Biochemist: The target is a CS domain-containing protein from Mollusca: MATNVITPSYACDEKKKDGFVRVIVGIRNLTTTRKGIKLVKKPDNAEVNVTFEESSLSLIVTGKQKGELKGKTFELKIKKLPHEINSTKSYYEVDEDRVLLFLKKNEDKSWYPELESGLETAEEEEEDQGGGKG

The starting nanobody, numbered sequentially along its chain, is: QVQLVESGGGVVQPGRSLRLSCAASGFTFRLYPMGWYRQAPGKQRELVASISTSGSRTNYADSVKGRFTISRDNSKNTMYLQMNSLKPEDTAVYYCATGDYDGGFKAEYWGQGTQVTVSS

The two are predicted to dock like this:
């Protein structure tokens, strides 16, 4: 198990695919191979796990036992996105040195003002102060 | 506002070398692949070389393999093209580009270009 979790850098744009925000997550030395007749890119030196929810996302990239990513784990966790997404229509792709997250916007409007600040993780929302009263 | 500024072009004799530079700003350079295109008079713009975000993978047009080397320095937001053994057919305007992969490198943003002329 890796002792360090690396927070990767990322960039966002809205122009690659209509109706989506693309999040480009840098995973240096991530490699892929194209398999089968469909030539679908798959990561070959890491395991990629992505969870999309209505207002959050989680990406975990875990290096395999062999290769340049051995012993490395990358985590990007966005606890509160600027706007809601359709988690079922959101998806990801793997590329050399990058994971690409495609967030399907629920509303047909630009996230531009918020995207200038990125998808920064907001401070945790606290439960009601009385939450310990059982 | 993506900005790409090429430099290093000029007039050289066949067999000589030039090194082109592309200074990038207005985007997170290290997260995007880059490429060099060229356009000779009367011809379509063609991809000469492309380089992955980290520089770990490169691709070249057959006409330049073994003579040209693409590289990047992510700490300086700069991409380079080392052009050795230049031939008259390398005469063109060379363009820096950034974009993405879609079955290969596809340019989305371009610089203004720098002229390379190989002539005796």
């Amino acid at each position: 198990m890796a002792t360090n979790v690396i927070t990767p850098s990322y960039a966002c744009d809205e122009k690659k695919k209509d109706g989506f925000v693309r999040v480009i997550v840098g995973i240096r030395n991530l490699t892929t191979t194209r398999k089968g007749i469909k030539l679908v890119k798959k990561p070959d030196n890491a395991e990629v796990n992505v969870t999309f929810e209505e207002s959050s996302l989680s990406l975990i990239v875990t290096g395999k036992q062999k290769g340049e990513l051995k012993g490395k784990t990358f985590e990007l966790k966005i606890k509160k996105l600027p706007h809601e997404i359709n988690s079922t229509k959101s998806y990801y792709e793997v590329d050399e040195d990058r994971v690409l997250l495609f967030l399907k916007k629920n509303e047909d409007k630009s996230w531009y003002p918020e995207l200038e600040s990125g998808l920064e993780t907001a401070e945790e929302e606290e439960e009601d102060q009385g939450g310990g009263k059982g | 506002q993506v900005q790409l500024v090429e430099s290093g072009g000029g007039v050289v004799q066949p067999g000589r070398s030039l090194r082109l530079s592309c200074a990038a700003s207005g985007f997170t350079f290290r997260l995007y692949p880059m490429g060099w295109y060229r356009q000779a008079p009367g011809k379509q713009r063609e991809l000469v070389a492309s380089i992955s975000t980290s520089g770990s993978r490169t691709n070249y047009a057959d006409s330049v393999k073994g003579r040209f080397t693409i590289s990047r320095d992510n700490s300086k937001n700069t991409m380079y093209l080392q052009m050795n053994s230049l031939k008259p057919e390398d005469t063109a305007v060379y363009y820096c580009a950034t974009g993405d992969y879609d079955g290969g490198f596809k340019a989305e943003y371009w610089g203004q270009g720098t002229q390379v002329t190989v002539s005796s």

Structural biologist: All the structures and binding effects here are computed, and none has been tested by experiment.

Biochemist: In the first round, does L31W hurt the nanobody's binding?

Structural biologist: Yes, predicted binding falls sharply. Leu31, in the binder's CDR1, rests against the target's Tyr10 and Ala11 and makes a backbone hydrogen bond to its Arg98. With tryptophan there is no reliable bound arrangement, perhaps because the ring is too bulky for this strand surface.

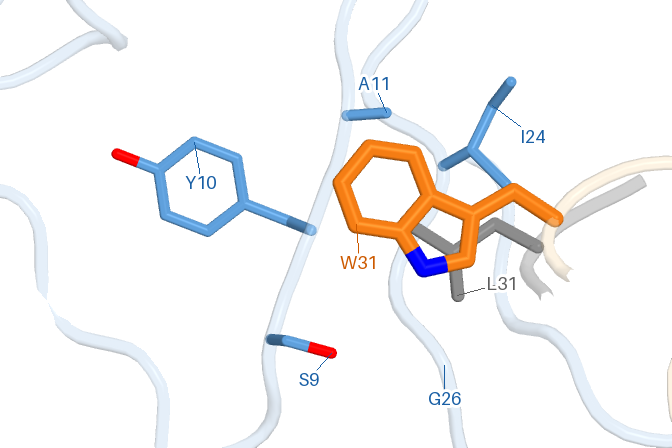
L31W near target Tyr10 and Ala11, with the old side chain gray, the new one orange and target residues blue. Throughout, dashed lines are the polar contacts of just the one model drawn; some don't hold up in repeat predictions, and the text doesn't count them.

Biochemist: Would L31Q help or hurt the interaction?

Structural biologist: It is predicted to hurt badly, and again the nanobody has no convincing placement. Glutamine is nearer leucine's size but polar. Taken with tryptophan, that suggests this patch prefers a modestly sized hydrophobic side chain.

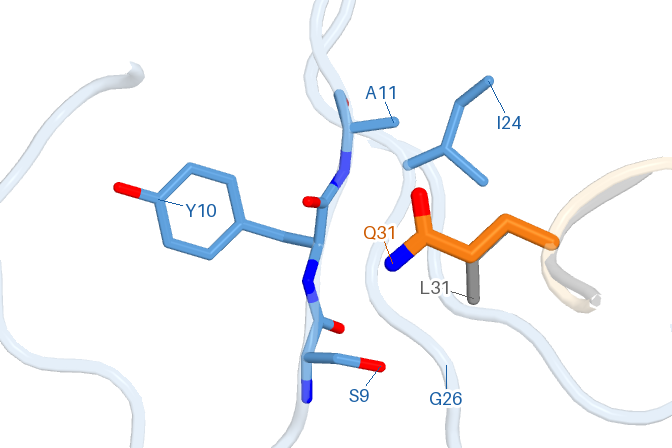
L31Q overlaid on the parent's pose, near target Tyr10, Ala11 and Ile24.

Biochemist: Is D100T harmful or helpful?

Structural biologist: Very harmful, according to the prediction. Asp100 in the binder's CDR3 forms salt bridges with target Arg22 and Arg98, despite lying near the target's negative Asp95. Neutral threonine cannot make those bridges, which may be why no well-defined complex emerges.

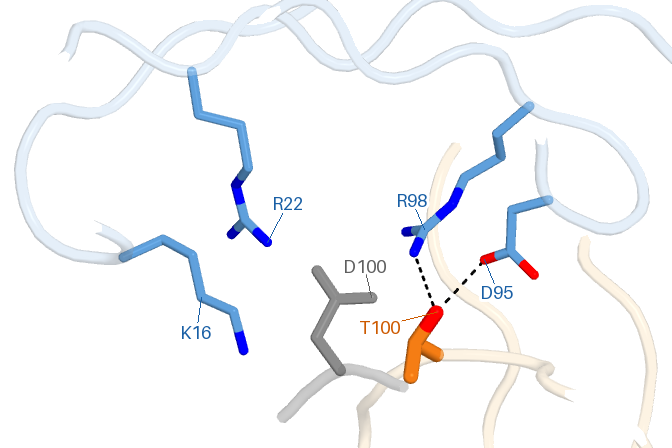
D100T among target Lys16, Arg22, Asp95 and Arg98.

Biochemist: Rank R30Y with Y32N against the parent sequence: which binds more strongly?

Structural biologist: The parent sequence is predicted to be stronger. In its CDR1, Arg30 hydrogen-bonds to target Ser9 and Tyr32 lies against target Ile24. The variant's placement is uncertain. Asparagine would probably cover isoleucine less well than a ring does, but either mutation could be responsible.

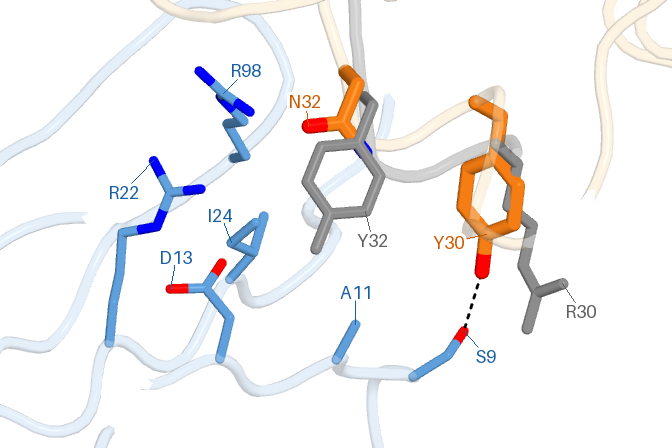
R30Y and Y32N, with target residues including Ser9 and Ile24.

Biochemist: How does binding shift, if at all, with Y101R?

Structural biologist: Predicted binding shifts upward, so Y101R enters the parent sequence. Tyr101 in CDR3 only grazes target Lys16, Asp95 and Arg98, whereas arginine reaches target Glu93 for a salt bridge, a plausible source of the gain.

Other contacts rearrange too. Binder Pro33 now meets target Arg98, and binder Asp100 and Asp102 gain backbone hydrogen bonds to target Arg98 and Lys41, respectively. Meanwhile Asp100 loses both salt bridges, and binder Ser54 loses its hydrogen bond to target Asp97.

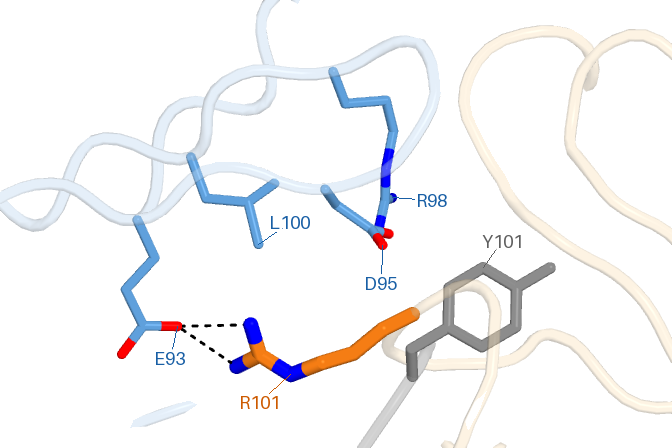
Y101R beside target Glu93, Asp95 and Arg98.

Biochemist: Does R57L reduce how well the binder holds on?

Structural biologist: Yes, the modelled hold is greatly reduced. In the parent sequence, Arg57 of CDR2 leans on target Glu96 and pairs with the charge of target Asp97. Leucine leaves no dependable binding mode, presumably because it offers this acidic loop neither charge nor side-chain hydrogen bonds.

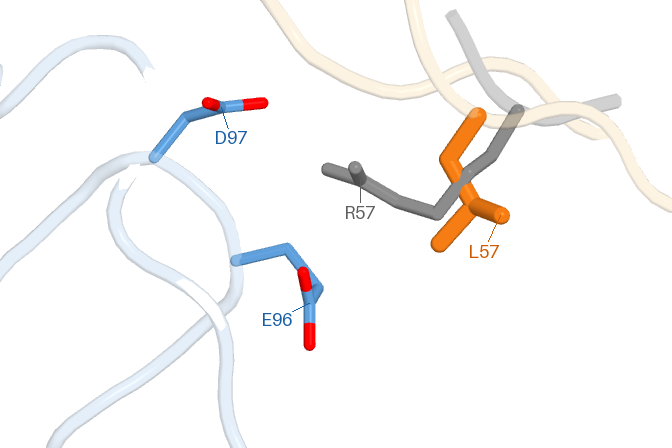
R57L beside target Glu96 and Asp97.

Biochemist: Does R57K together with Y109S hurt binding?

Structural biologist: Yes, it lowers predicted binding. Lysine stays against target Glu96, but the salt bridge moves there from target Asp97. Binder position 109, in CDR3, makes no lasting contact before or after.

Elsewhere, binder Asp100 regains its bridges and binder Asp102 pairs with target Arg34, while both lose backbone hydrogen bonds. These mixed changes don't clearly explain the decline or single out either mutation.

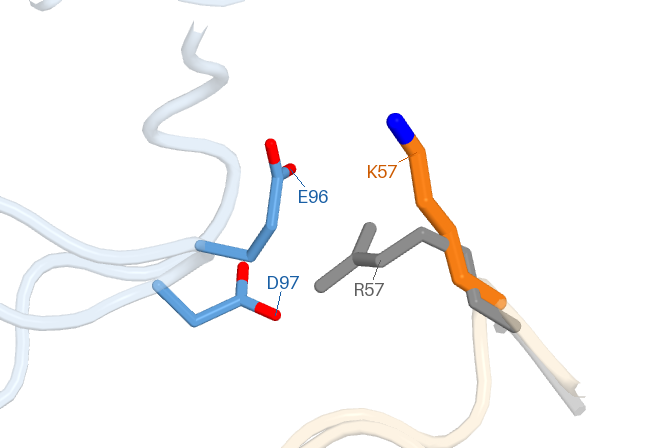
R57K beside target Glu96 and Asp97.

Biochemist: Would S56G help or hurt?

Structural biologist: Neither, really: computed binding is about the same, and the parent sequence stays as it is. Neither serine nor glycine at this CDR2 position engages the target consistently.

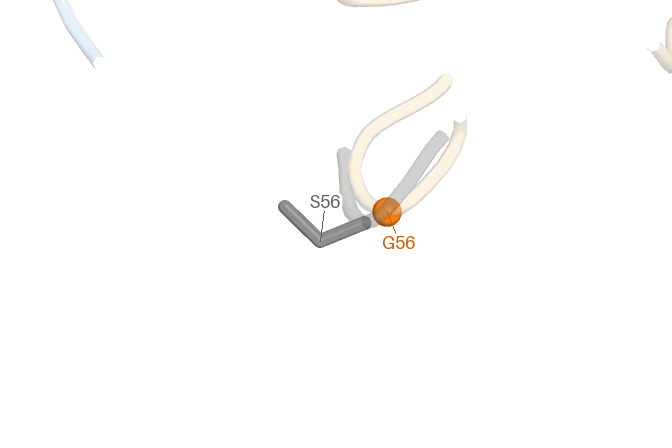
S56G, with no target residue close enough to be drawn.

Biochemist: Is T53P combined with S56G harmful or helpful?

Structural biologist: Helpful, by the prediction, and both are carried forward. In CDR2, Thr53 hydrogen-bonds to target Asp97 and touches target Arg98. Proline gives up that bond but nestles against both residues, while its neighbours Ser52 and Ser54 gain hydrogen bonds to Asp97, the latter through both backbone and side chain. The contacts that binder Pro33, Asp100 and Asp102 gained with Y101R disappear.

Gly56 still makes no steady contact, and since S56G alone is neutral, proline is the likely cause. Its ring may hold the loop in a shape that presents both serines to the carboxylate.

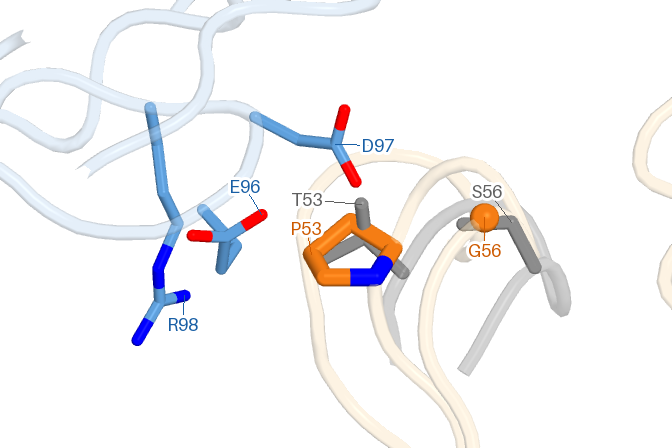
T53P and S56G, with target Glu96, Asp97 and Arg98.

Biochemist: Which binds more strongly, S54R or the parent sequence?

Structural biologist: The parent sequence, by a wide predicted margin. Binder Ser54 fits against target Asp97 and hydrogen-bonds to it twice, whereas the arginine variant cannot be placed with confidence. Although its charge complements aspartate, arginine is probably too long for that close fit.

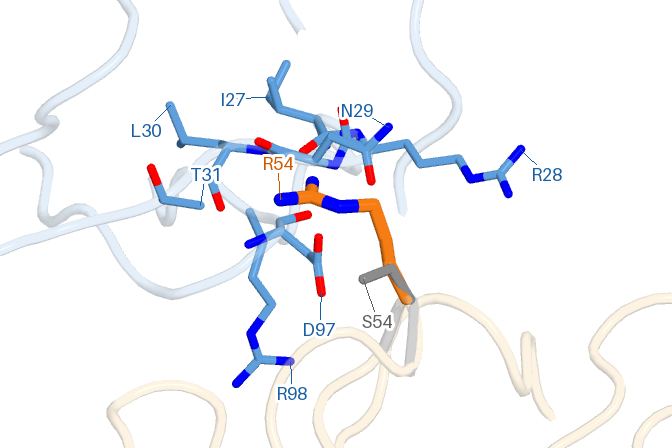
S54R overlaid on the parent's pose, near target Arg28, Asn29 and Asp97.

Biochemist: How does binding shift with L31F plus S54N?

Structural biologist: It shifts far downward in the prediction, with no trustworthy bound structure. Both side chains grow, so phenylalanine might crowd leucine's place on target Tyr10 and Ala11, and asparagine might disturb serine's bonds to target Asp97. This round cannot separate the two effects.

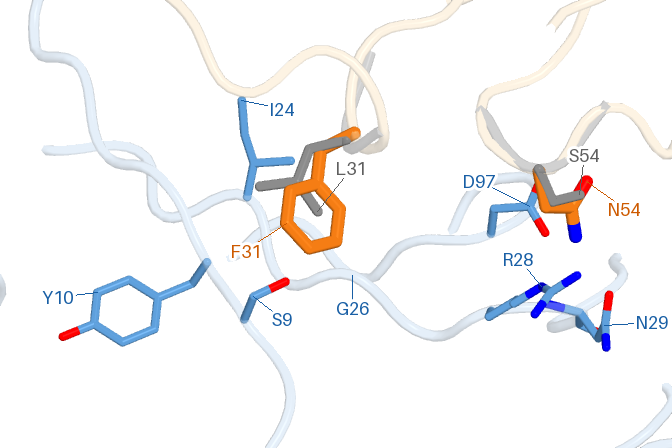
L31F and S54N overlaid on the parent's pose, with target Tyr10, Ile24, Asn29 and Asp97.

Biochemist: Do P33V and R101E together loosen the binder's hold?

Structural biologist: Yes, the expected hold is weaker. In CDR1, Pro33 only brushes target Arg98, and valine just brushes that residue and target Asp95. Binder Arg101 by now bridges to Asp95 while sitting near the target's positive Lys41. Glutamate reverses this, gaining a salt bridge and backbone hydrogen bond to Lys41 but facing Asp95's like charge. Either charge has an unfavorable neighbour, and the contacts don't settle which mutation causes the loss.

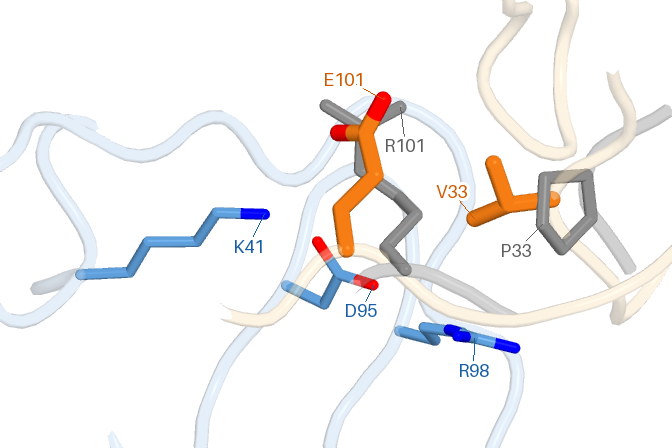
P33V and R101E, with target Lys41, Asp95 and Arg98.

Biochemist: Does R101Y hurt binding?

Structural biologist: No, it is predicted to help, and tyrosine returns to the parent sequence. It gives up arginine's bridge to target Asp95 but lies against that residue, with no charge to repel target Lys41.

Arginine's earlier advantage comes with a different partner, target Glu93, and before the CDR2 mutations. I infer that those mutations alter this position's surroundings enough to reverse the preference.

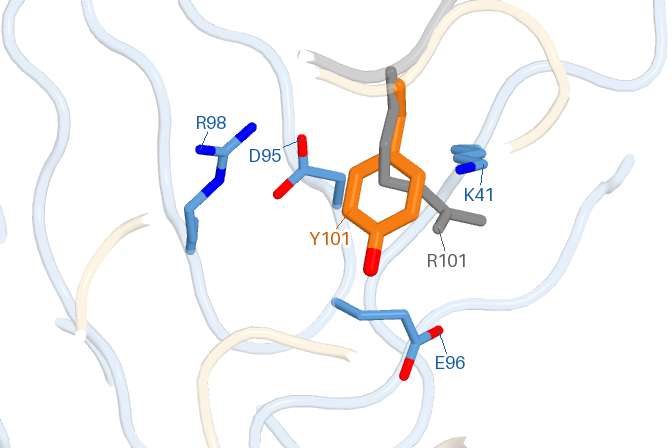
R101Y near target Lys41, Asp95 and Glu96.

Biochemist: Would R30E with Y101D help or hurt?

Structural biologist: Hurt, as modelled. Binder Glu30 keeps the hydrogen bond that arginine makes to target Ser9. Binder Asp101 exchanges tyrosine's packing for a salt bridge to target Lys41 and a like charge near target Asp95. That repulsion and the lost packing may outweigh the bridge, though the charge reversal at position 30 could also contribute.

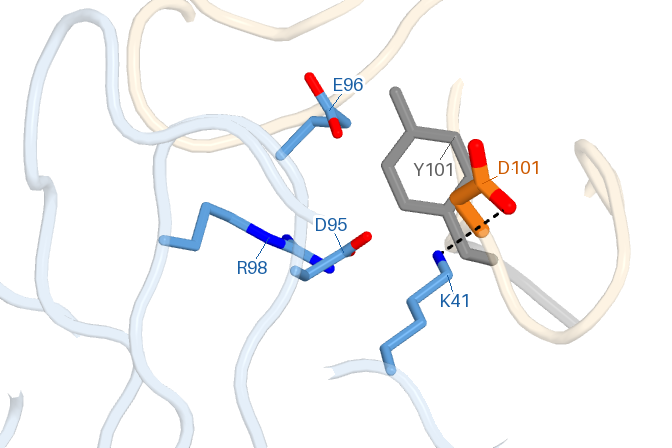
Y101D near target Lys41, Asp95 and Glu96.

Biochemist: In the current parent sequence, is D100T harmful or helpful?

Structural biologist: Very harmful, the prediction says. Binder Asp100 now bridges to target Lys16, Arg22 and Arg98, and threonine again leaves no credible complex. Attraction to that basic cluster seems to matter much more than repulsion from target Asp95.

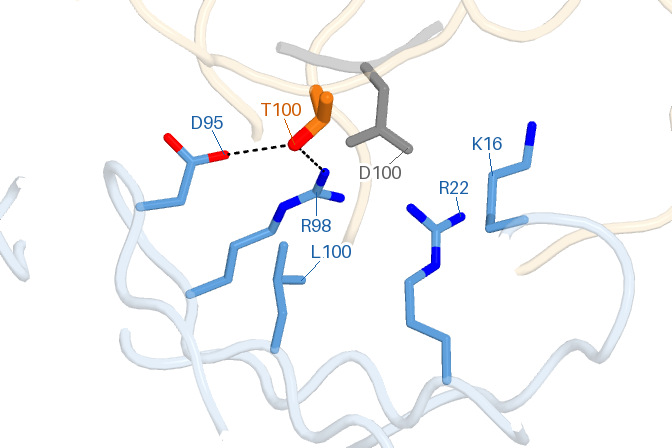
D100T surrounded by target Lys16, Arg22, Asp95 and Arg98.

Biochemist: Which design is best overall?

Structural biologist: The one that differs from the start only by T53P and S56G. Its predicted binding is far better, and its interface is modelled with confidence. Its sequence is: QVQLVESGGGVVQPGRSLRLSCAASGFTFRLYPMGWYRQAPGKQRELVASISPSGGRTNYADSVKGRFTISRDNSKNTMYLQMNSLKPEDTAVYYCATGDYDGGFKAEYWGQGTQVTVSS

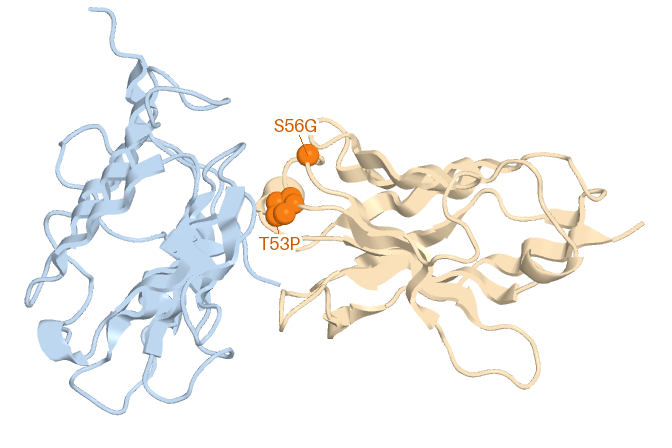
The whole final complex, with the target pale blue, the binder pale orange and the T53P and S56G sites as orange spheres.

Biochemist: What does this target want from a binder?

Structural biologist: The predictions favor contacts from all three loops. In CDR1, they favor a medium-sized hydrophobic residue, Leu31, against target Tyr10 and Ala11. It is flanked by Arg30, bonding to target Ser9, and aromatic Tyr32, covering target Ile24. In CDR2, they favor Pro53 between two small hydrogen-bond donors, Ser52 and Ser54, gathered around target Asp97.

In CDR3, they favor negative Asp100 facing target Lys16, Arg22 and Arg98, with binder Glu108 also pairing with Lys16. Given that CDR2, uncharged Tyr101 is preferred near the target's oppositely charged Lys41 and Asp95.

They argue against bulky or polar replacements for binder Leu31, a long side chain at 54, and removing the charge at 100. Binder Arg57 is also worth keeping: although it is not among the final design's main contacts, leucine there is strongly disfavored in an earlier parent sequence.